Interviewer: The target is acyl carrier protein from Streptomyces: MTVPTVPTREEIVAQLAEILHEVAGVVPAEVTEEKSLVEELDVDSLAMAEVIVVAEERFGIELPEEEMKDMRTVLDIVIRVEKRAAS

The starting antibody Fv, numbered sequentially along each chain, is: VH: QVQLVQSGAEVKKPGASVKVSCKASGYTFTNSRINWVRQAPGQGLEWMGWINTFFGNTNYAQKVQGRVTMTADTSTSTAYMDLRSLRSDDTAVYYCARTNFYPRGSLSGYMDVWGQGTTVTVSS VL: DIVMTQTPLSLSVTPGQPASISCKSSQSLLYIPGIYKLYWYLQKPGQPPQLLIYEASNRFSGVPDRFSGSGSGTDFTLKISRVEAEDVGIYYCMQRRKLKSTFGQGTKVEIK

Backbone model:
Amino acid sequence: MTVPTVPTREEIVAQLAEILHEVAGVVPAEVTEEKSLVEELDVDSLAMAEVIVVAEERFGIELPEEEMKDMRTVLDIVIRVEKRAAS
Amino acid sequence: QVQLVQSGAEVKKPGASVKVSCKASGYTFTNSRINWVRQAPGQGLEWMGWINTFFGNTNYAQKVQGRVTMTADTSTSTAYMDLRSLRSDDTAVYYCARTNFYPRGSLSGYMDVWGQGTTVTVSS
Amino acid sequence: DIVMTQTPLSLSVTPGQPASISCKSSQSLLYIPGIYKLYWYLQKPGQPPQLLIYEASNRFSGVPDRFSGSGSGTDFTLKISRVEAEDVGIYYCMQRRKLKSTFGQGTKVEIK
């Protein structure tokens, strides 16, 4: 019996922490939804582009490049994932 | 060794439905998408859609939207493709294929491991 | 949907000679700088497809170096520097720019 899983915010944050670690070397325990990607987690612009590509593939959603400027915190990514993965 | 093993051949009449299974082994099933690709006799490859085995969300090709349902059972590491309202032009070999998630996103998006194929014949 | 157009649709090659297959997309396959979501597959007779080239120009693990991919934007090329008997089959380009995939029509490569 298969039941599609609706991701919880906690699951999304955990997956993002893994992505940030794999792509940018961020310590997963430091990743919380309120953290700034650039200022607190030290993700540069090249790493940010790669994080977005991996997140799109991991979550199966679109994260258009023009929205990247609006993704300042972990939460900014999380809300997009919640909205677009829940369809 | 990573492997996808599909269910056996099916013969169906127009209007029926078919459900093809794809059992995965040798890797973490929930770290992937399972794609379905079909090939009619003498024709090219046609992508039908995928299922994200972690979140359960799907994406279907426009041509089959409304007639296909893709599901996954993580307890058995098995993906399913259910195609309804079959027509003679649905006669094809149906493949499942894995897109594995890699640390760098630039390496993602391709189908690296394919099942052996399942022949579905729709005839009156 | 992004339409993928391959040329030629059939290619008959003397062993040891080069082969070149063109793939054109109806839209740019640029995803982010340096990343084109364009892939090449080979389907040998009686087998499922197998991955050759990912993201336009990268050889997949185990693929011989006589295979190379190039291109950008909407125009992509697969080259085989010296065709061998084991290279016979149908070659497909595939795009995955926005989570959906589409294949080209295929190019059948034969030895003459």

Designer: Every structure and effect here comes from a model's prediction and assessment of the interface, not from measurement.

Interviewer: What do heavy F55H and F101D do?

Designer: Predicted affinity falls. Heavy F55 lies against target P7 and F59, and heavy F101 against target E57 and R58. The mutant cannot be placed reliably, so lost packing is only a plausible cause.

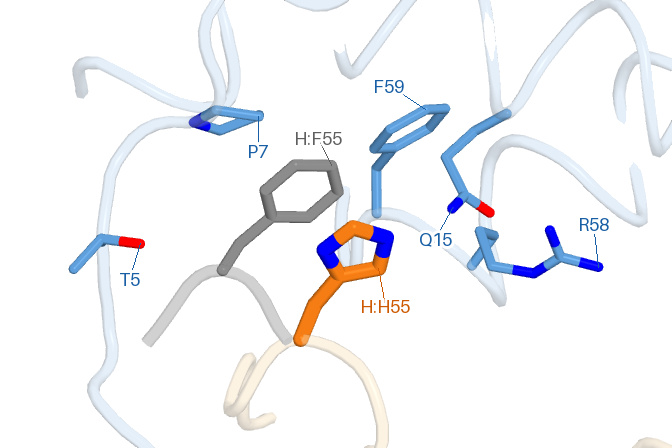
Heavy F55H near target P7 and F59, with the old side chain gray, the new orange and target residues blue. The close-ups each come from a single predicted structure, whose polar contacts are dashed; the description keeps to bonds found in a majority of the models.

Interviewer: And heavy Y102S with light L99I?

Designer: The modelled interface deteriorates. Heavy Y102 only grazes target R58, while light L99 covers target G60, I61 and E62. The new contacts are uncertain, and neither mutation can be singled out.

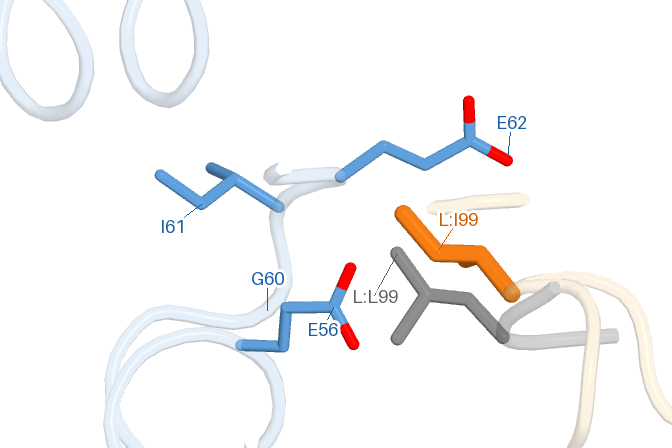
Light L99I beside target G60, I61 and E62.

Interviewer: What about heavy P103G and S108E?

Designer: Predicted affinity is about the same, so the parent stays. Glycine gives up most of proline's contact with target E22, and the glutamate merely brushes target V54, E57 and R58. A new backbone hydrogen bond from heavy F101 to target R58 may compensate.

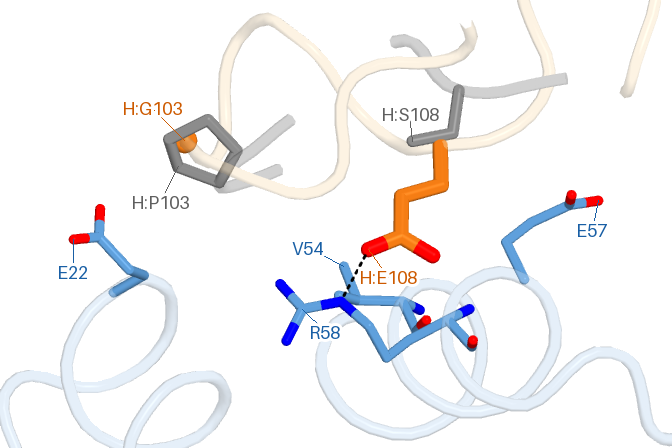
Heavy P103G and S108E with target E22, V54, E57 and R58.

Interviewer: How does heavy F55L fare?

Designer: Predicted affinity rises sharply, and this mutant becomes the parent. Leucine keeps target P7 and F59 and also reaches V81. Nearby, heavy F54 gains target I12 and F59, and heavy N52 bonds to the target F59 backbone. A smaller side chain probably lets the loop settle against this hydrophobic patch.

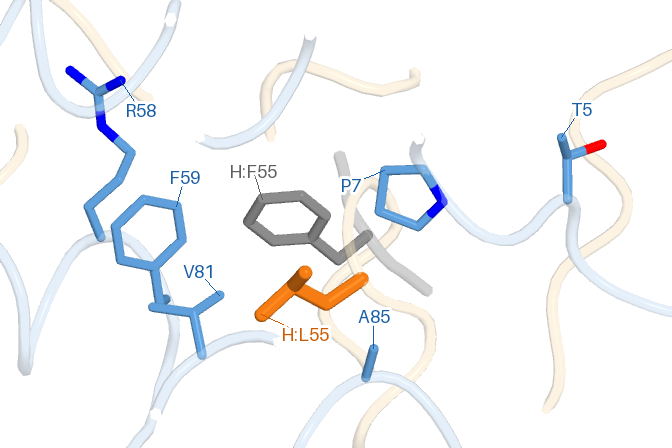
Heavy F55L among target P7, F59 and V81.

Interviewer: Heavy W50I with light K37R?

Designer: The modelled interaction gets much weaker. Arginine preserves the salt bridge to target E57, but isoleucine loses tryptophan's contact with target G60, and the recent gains at heavy N52 and L55 disappear. A broad ring may suit the exposed backbone at a glycine, though the two effects aren't separated.

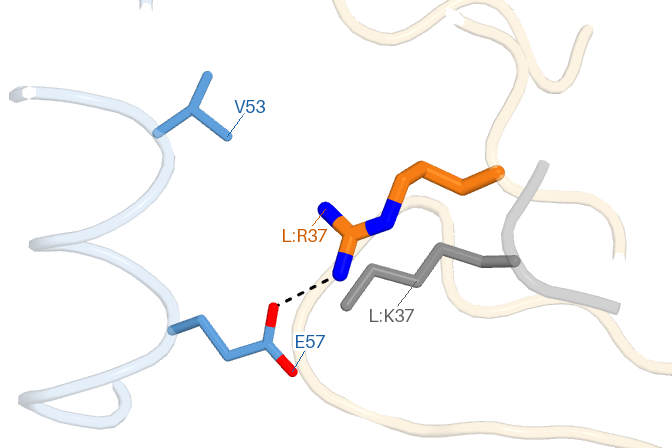
Light K37R near target V53 and E57.

Interviewer: What happens with heavy N52H and light Y31V?

Designer: The modelled interface holds roughly level, and neither is kept. Histidine retains the hydrogen bond to the target R58 backbone and trades the one to F59 for packing. Valine still rests on target V53 without tyrosine's hydrogen bond, suggesting that bond is dispensable.

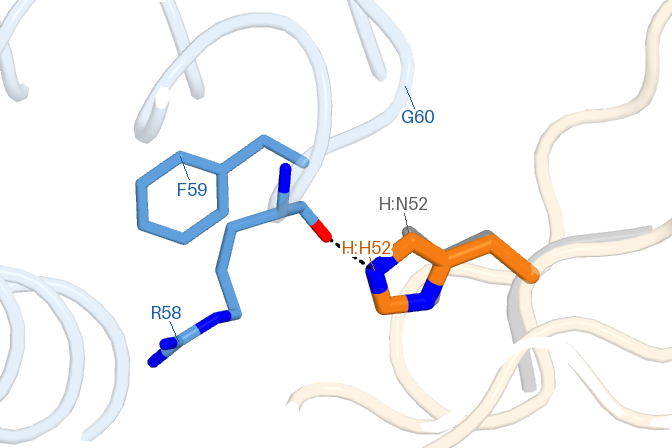
Heavy N52H beside target R58, F59 and G60.

Interviewer: And heavy L55M with N57Y?

Designer: They are predicted to impair binding severely. In the parent, heavy L55 meets the hydrophobic patch and heavy N57 bonds to the backbone of target F59 and G60. Tyrosine may be too bulky to replace that small amide, but there is no dependable structure to check.

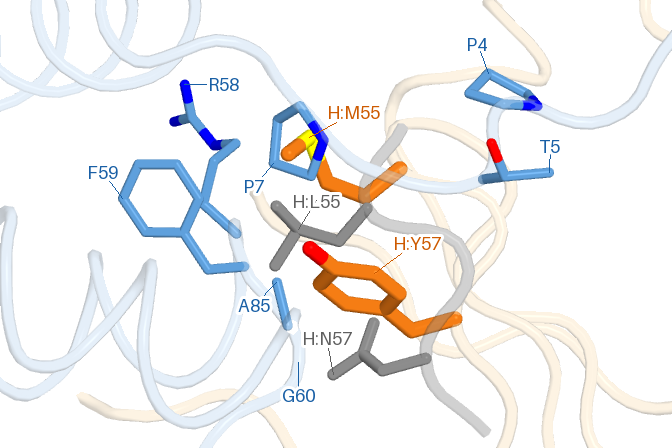
Heavy L55M and N57Y near target P7, F59 and G60.

Interviewer: What comes of heavy R33K and G56L?

Designer: The modelled interface improves, and both carry forward. Lysine keeps arginine's salt bridge and backbone hydrogen bond with target E57, while leucine reaches target T5, where glycine had no lasting contact. Heavy N31 and F101 also pick up target Q15. The added contacts plausibly help, but the credit belongs to the pair.

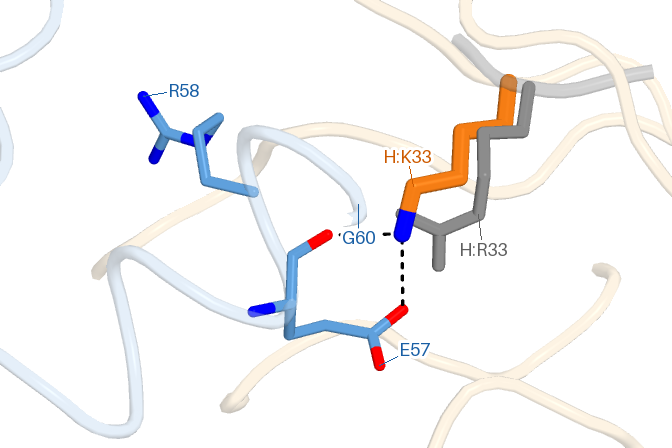
Heavy R33K beside target E57, R58 and G60.

Interviewer: Heavy N52T and L56W?

Designer: This pair is predicted to destabilize the complex. Threonine loses asparagine's hydrogen bonds to the backbone of target R58 and F59, perhaps because it is too short. Tryptophan lies against target P4 instead of T5.

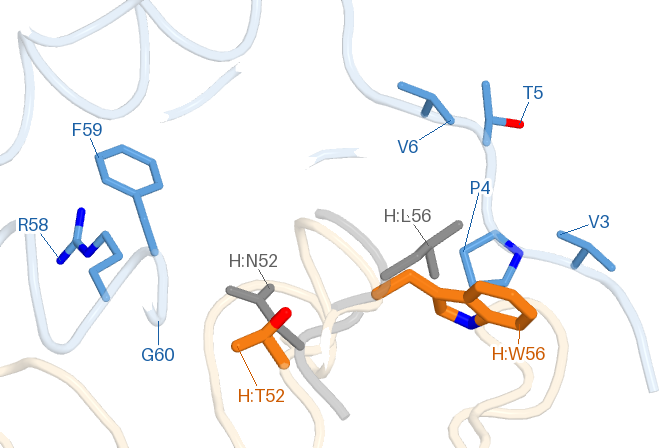
Heavy N52T and L56W with target P4, T5, R58 and F59.

Interviewer: What does heavy N31R do?

Designer: Predicted affinity hardly moves, and the parent stands. A hydrogen bond to target Q15 gives way to a salt bridge with target E18, apparently an even exchange.

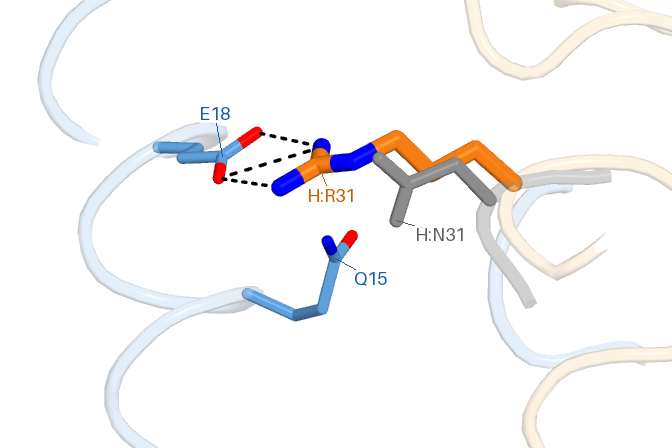
Heavy N31R near target Q15 and E18.

Interviewer: How about light I32L and L99R?

Designer: Predicted affinity falls steeply. Light position 32 keeps target E50 and V53, while arginine at light 99 holds target G60 but loses I61. A charged group may suit that nonpolar contact poorly, although so small a contact change doesn't fully explain the drop.

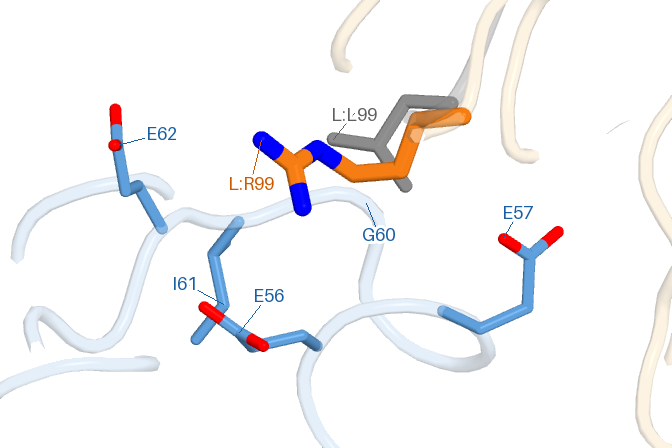
Light L99R beside target G60, I61 and E62.

Interviewer: And heavy G109L?

Designer: The modelled interaction gets weaker. Leucine presses against target E57, which glycine only skimmed, and light K37 loses its salt bridge to that glutamate. Heavy F101 and R104 also lose contacts. Nonpolar bulk seems to crowd a charged site.

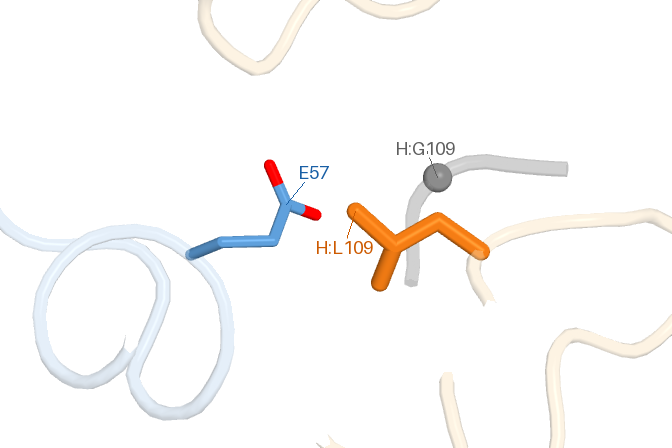
Heavy G109L next to target E57.

Interviewer: What follows from heavy F54Y and L55F?

Designer: The modelled interface deteriorates badly. Heavy F54 touches target P7, E11, I12, Q15 and F59, whereas tyrosine keeps only Q15. Phenylalanine at heavy 55 loses target V81 and A85, reversing an earlier favorable mutation, so both may contribute.

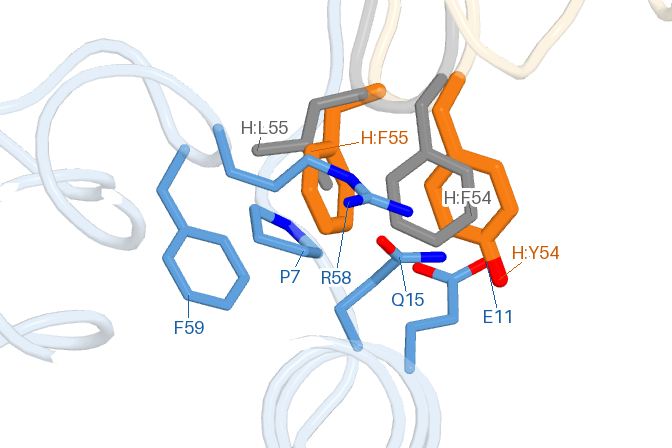
Heavy F54Y and L55F near target P7, Q15 and F59, with the old binder laid onto the new pose.

Interviewer: What if heavy F54Y comes with heavy F101T?

Designer: Predicted affinity again falls a long way. Tyrosine keeps target P7 and Q15 but loses E11, I12 and F59. Threonine retains the backbone hydrogen bond to target R58 without the ring's packing. Tyrosine's hydroxyl may be unwelcome in the hydrophobic patch, though neither mutant isolates it.

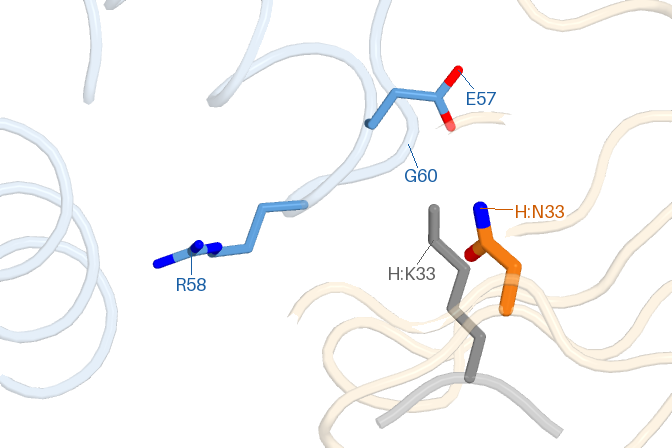
Heavy K33N beside target E57, R58 and G60.

Interviewer: Before that pairing in the order of mutants comes heavy K33N with L56G, from the same parent. How does it fare?

Designer: It is predicted to impair binding. Asparagine scarcely reaches target E57, losing lysine's salt bridge and hydrogen bond, and glycine lets go of target T5. Either loss could account for it.

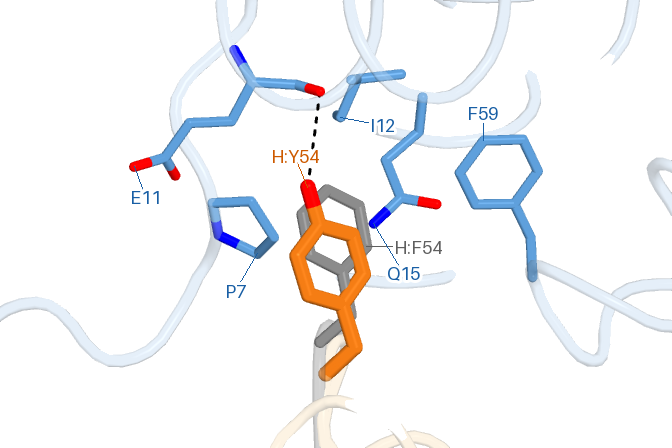
Heavy F54Y among target P7, E11, I12, Q15 and F59.

Interviewer: And heavy F54V alone?

Designer: It is predicted to destabilize the complex greatly. The mutant has no trustworthy placement, but valine is probably too short to span the surface from target P7 to Q15 and F59 as phenylalanine does.

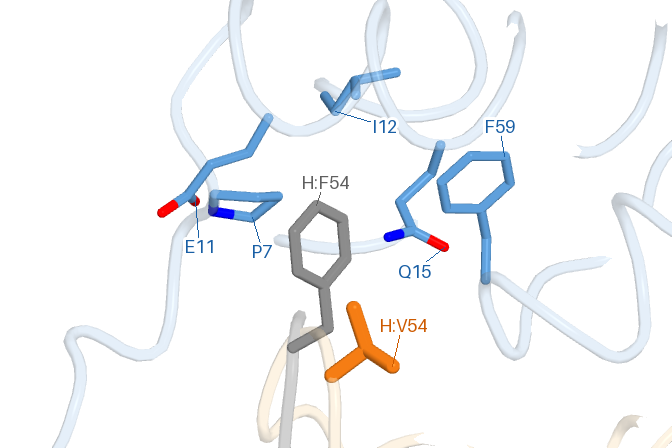
Heavy F54V with target P7, I12, Q15 and F59.

Interviewer: Heavy K33R with P103A?

Designer: The modelled interaction gets weaker. Arginine keeps both bonds to target E57, and alanine, like proline, just grazes target E22, so the mutated sites explain little. Elsewhere, heavy N31 and F101 lose target Q15 and heavy R104 loses target E22, suggesting that the loops shift.

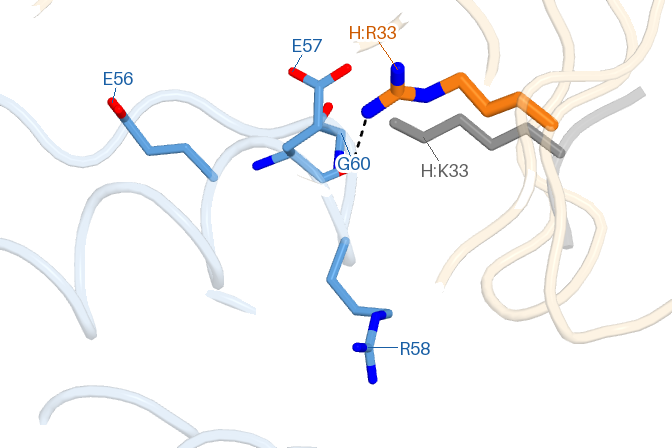
Heavy K33R near target E56, E57 and R58.

Interviewer: What do heavy L55G and L56Y do?

Designer: They are predicted to improve binding, and both are kept. Glycine gives up leucine's packing and only brushes target P7, but tyrosine covers target P4 as well as T5. Heavy F101 gains target I19 and V54, and heavy F54 gains target R58 while losing I12. Glycine may let the loop reseat, outweighing that loss and some lost hydrogen bonds.

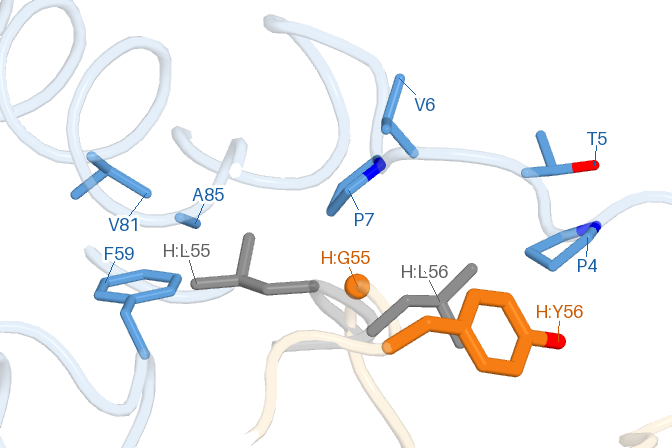
Heavy L55G and L56Y beside target P4, T5 and P7.

Interviewer: Which design is best overall?

Designer: That last mutant, carrying heavy R33K, F55G and G56Y relative to the start. Its modelled interaction is far stronger than the starting design's, with moderate confidence in the interface. Its sequence is: VH: QVQLVQSGAEVKKPGASVKVSCKASGYTFTNSKINWVRQAPGQGLEWMGWINTFGYNTNYAQKVQGRVTMTADTSTSTAYMDLRSLRSDDTAVYYCARTNFYPRGSLSGYMDVWGQGTTVTVSS VL: DIVMTQTPLSLSVTPGQPASISCKSSQSLLYIPGIYKLYWYLQKPGQPPQLLIYEASNRFSGVPDRFSGSGSGTDFTLKISRVEAEDVGIYYCMQRRKLKSTFGQGTKVEIK

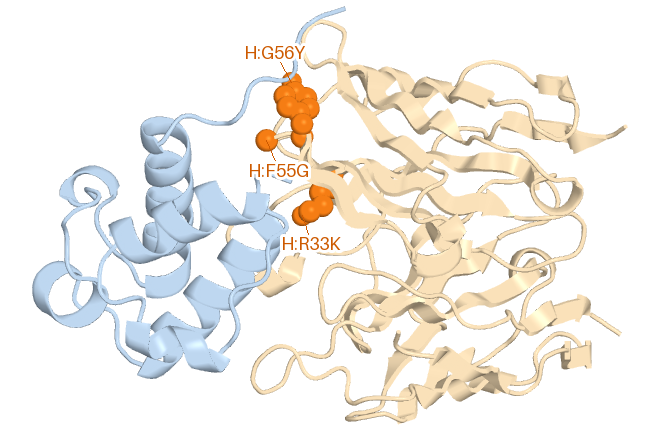
The final complex, with the target pale blue, the binder pale orange and side chains that differ from the start as orange spheres.

Interviewer: So what does this target want from a binder?

Designer: The predictions favor positive charge around target E57, from heavy K33 and light R96, with heavy 109 left small. They favor phenylalanine at heavy 54 against target P7, Q15 and F59, and hydrogen bonding from heavy 52 and 57 to the target backbone at R58 to G60. Asparagine serves at both, and histidine appears tolerated at 52. Heavy W50, heavy F101 and light L99 supply nonpolar packing, though the evidence for them comes from paired mutations.

At heavy 55, the predictions prefer leucine to phenylalanine, and glycine does better still when paired with tyrosine at heavy 56, against target P4 and T5. They argue against shrinking heavy F54 or crowding target E57 and, less directly, against a hydroxyl on heavy F54, a neutral residue at heavy 33 or a charge at light 99.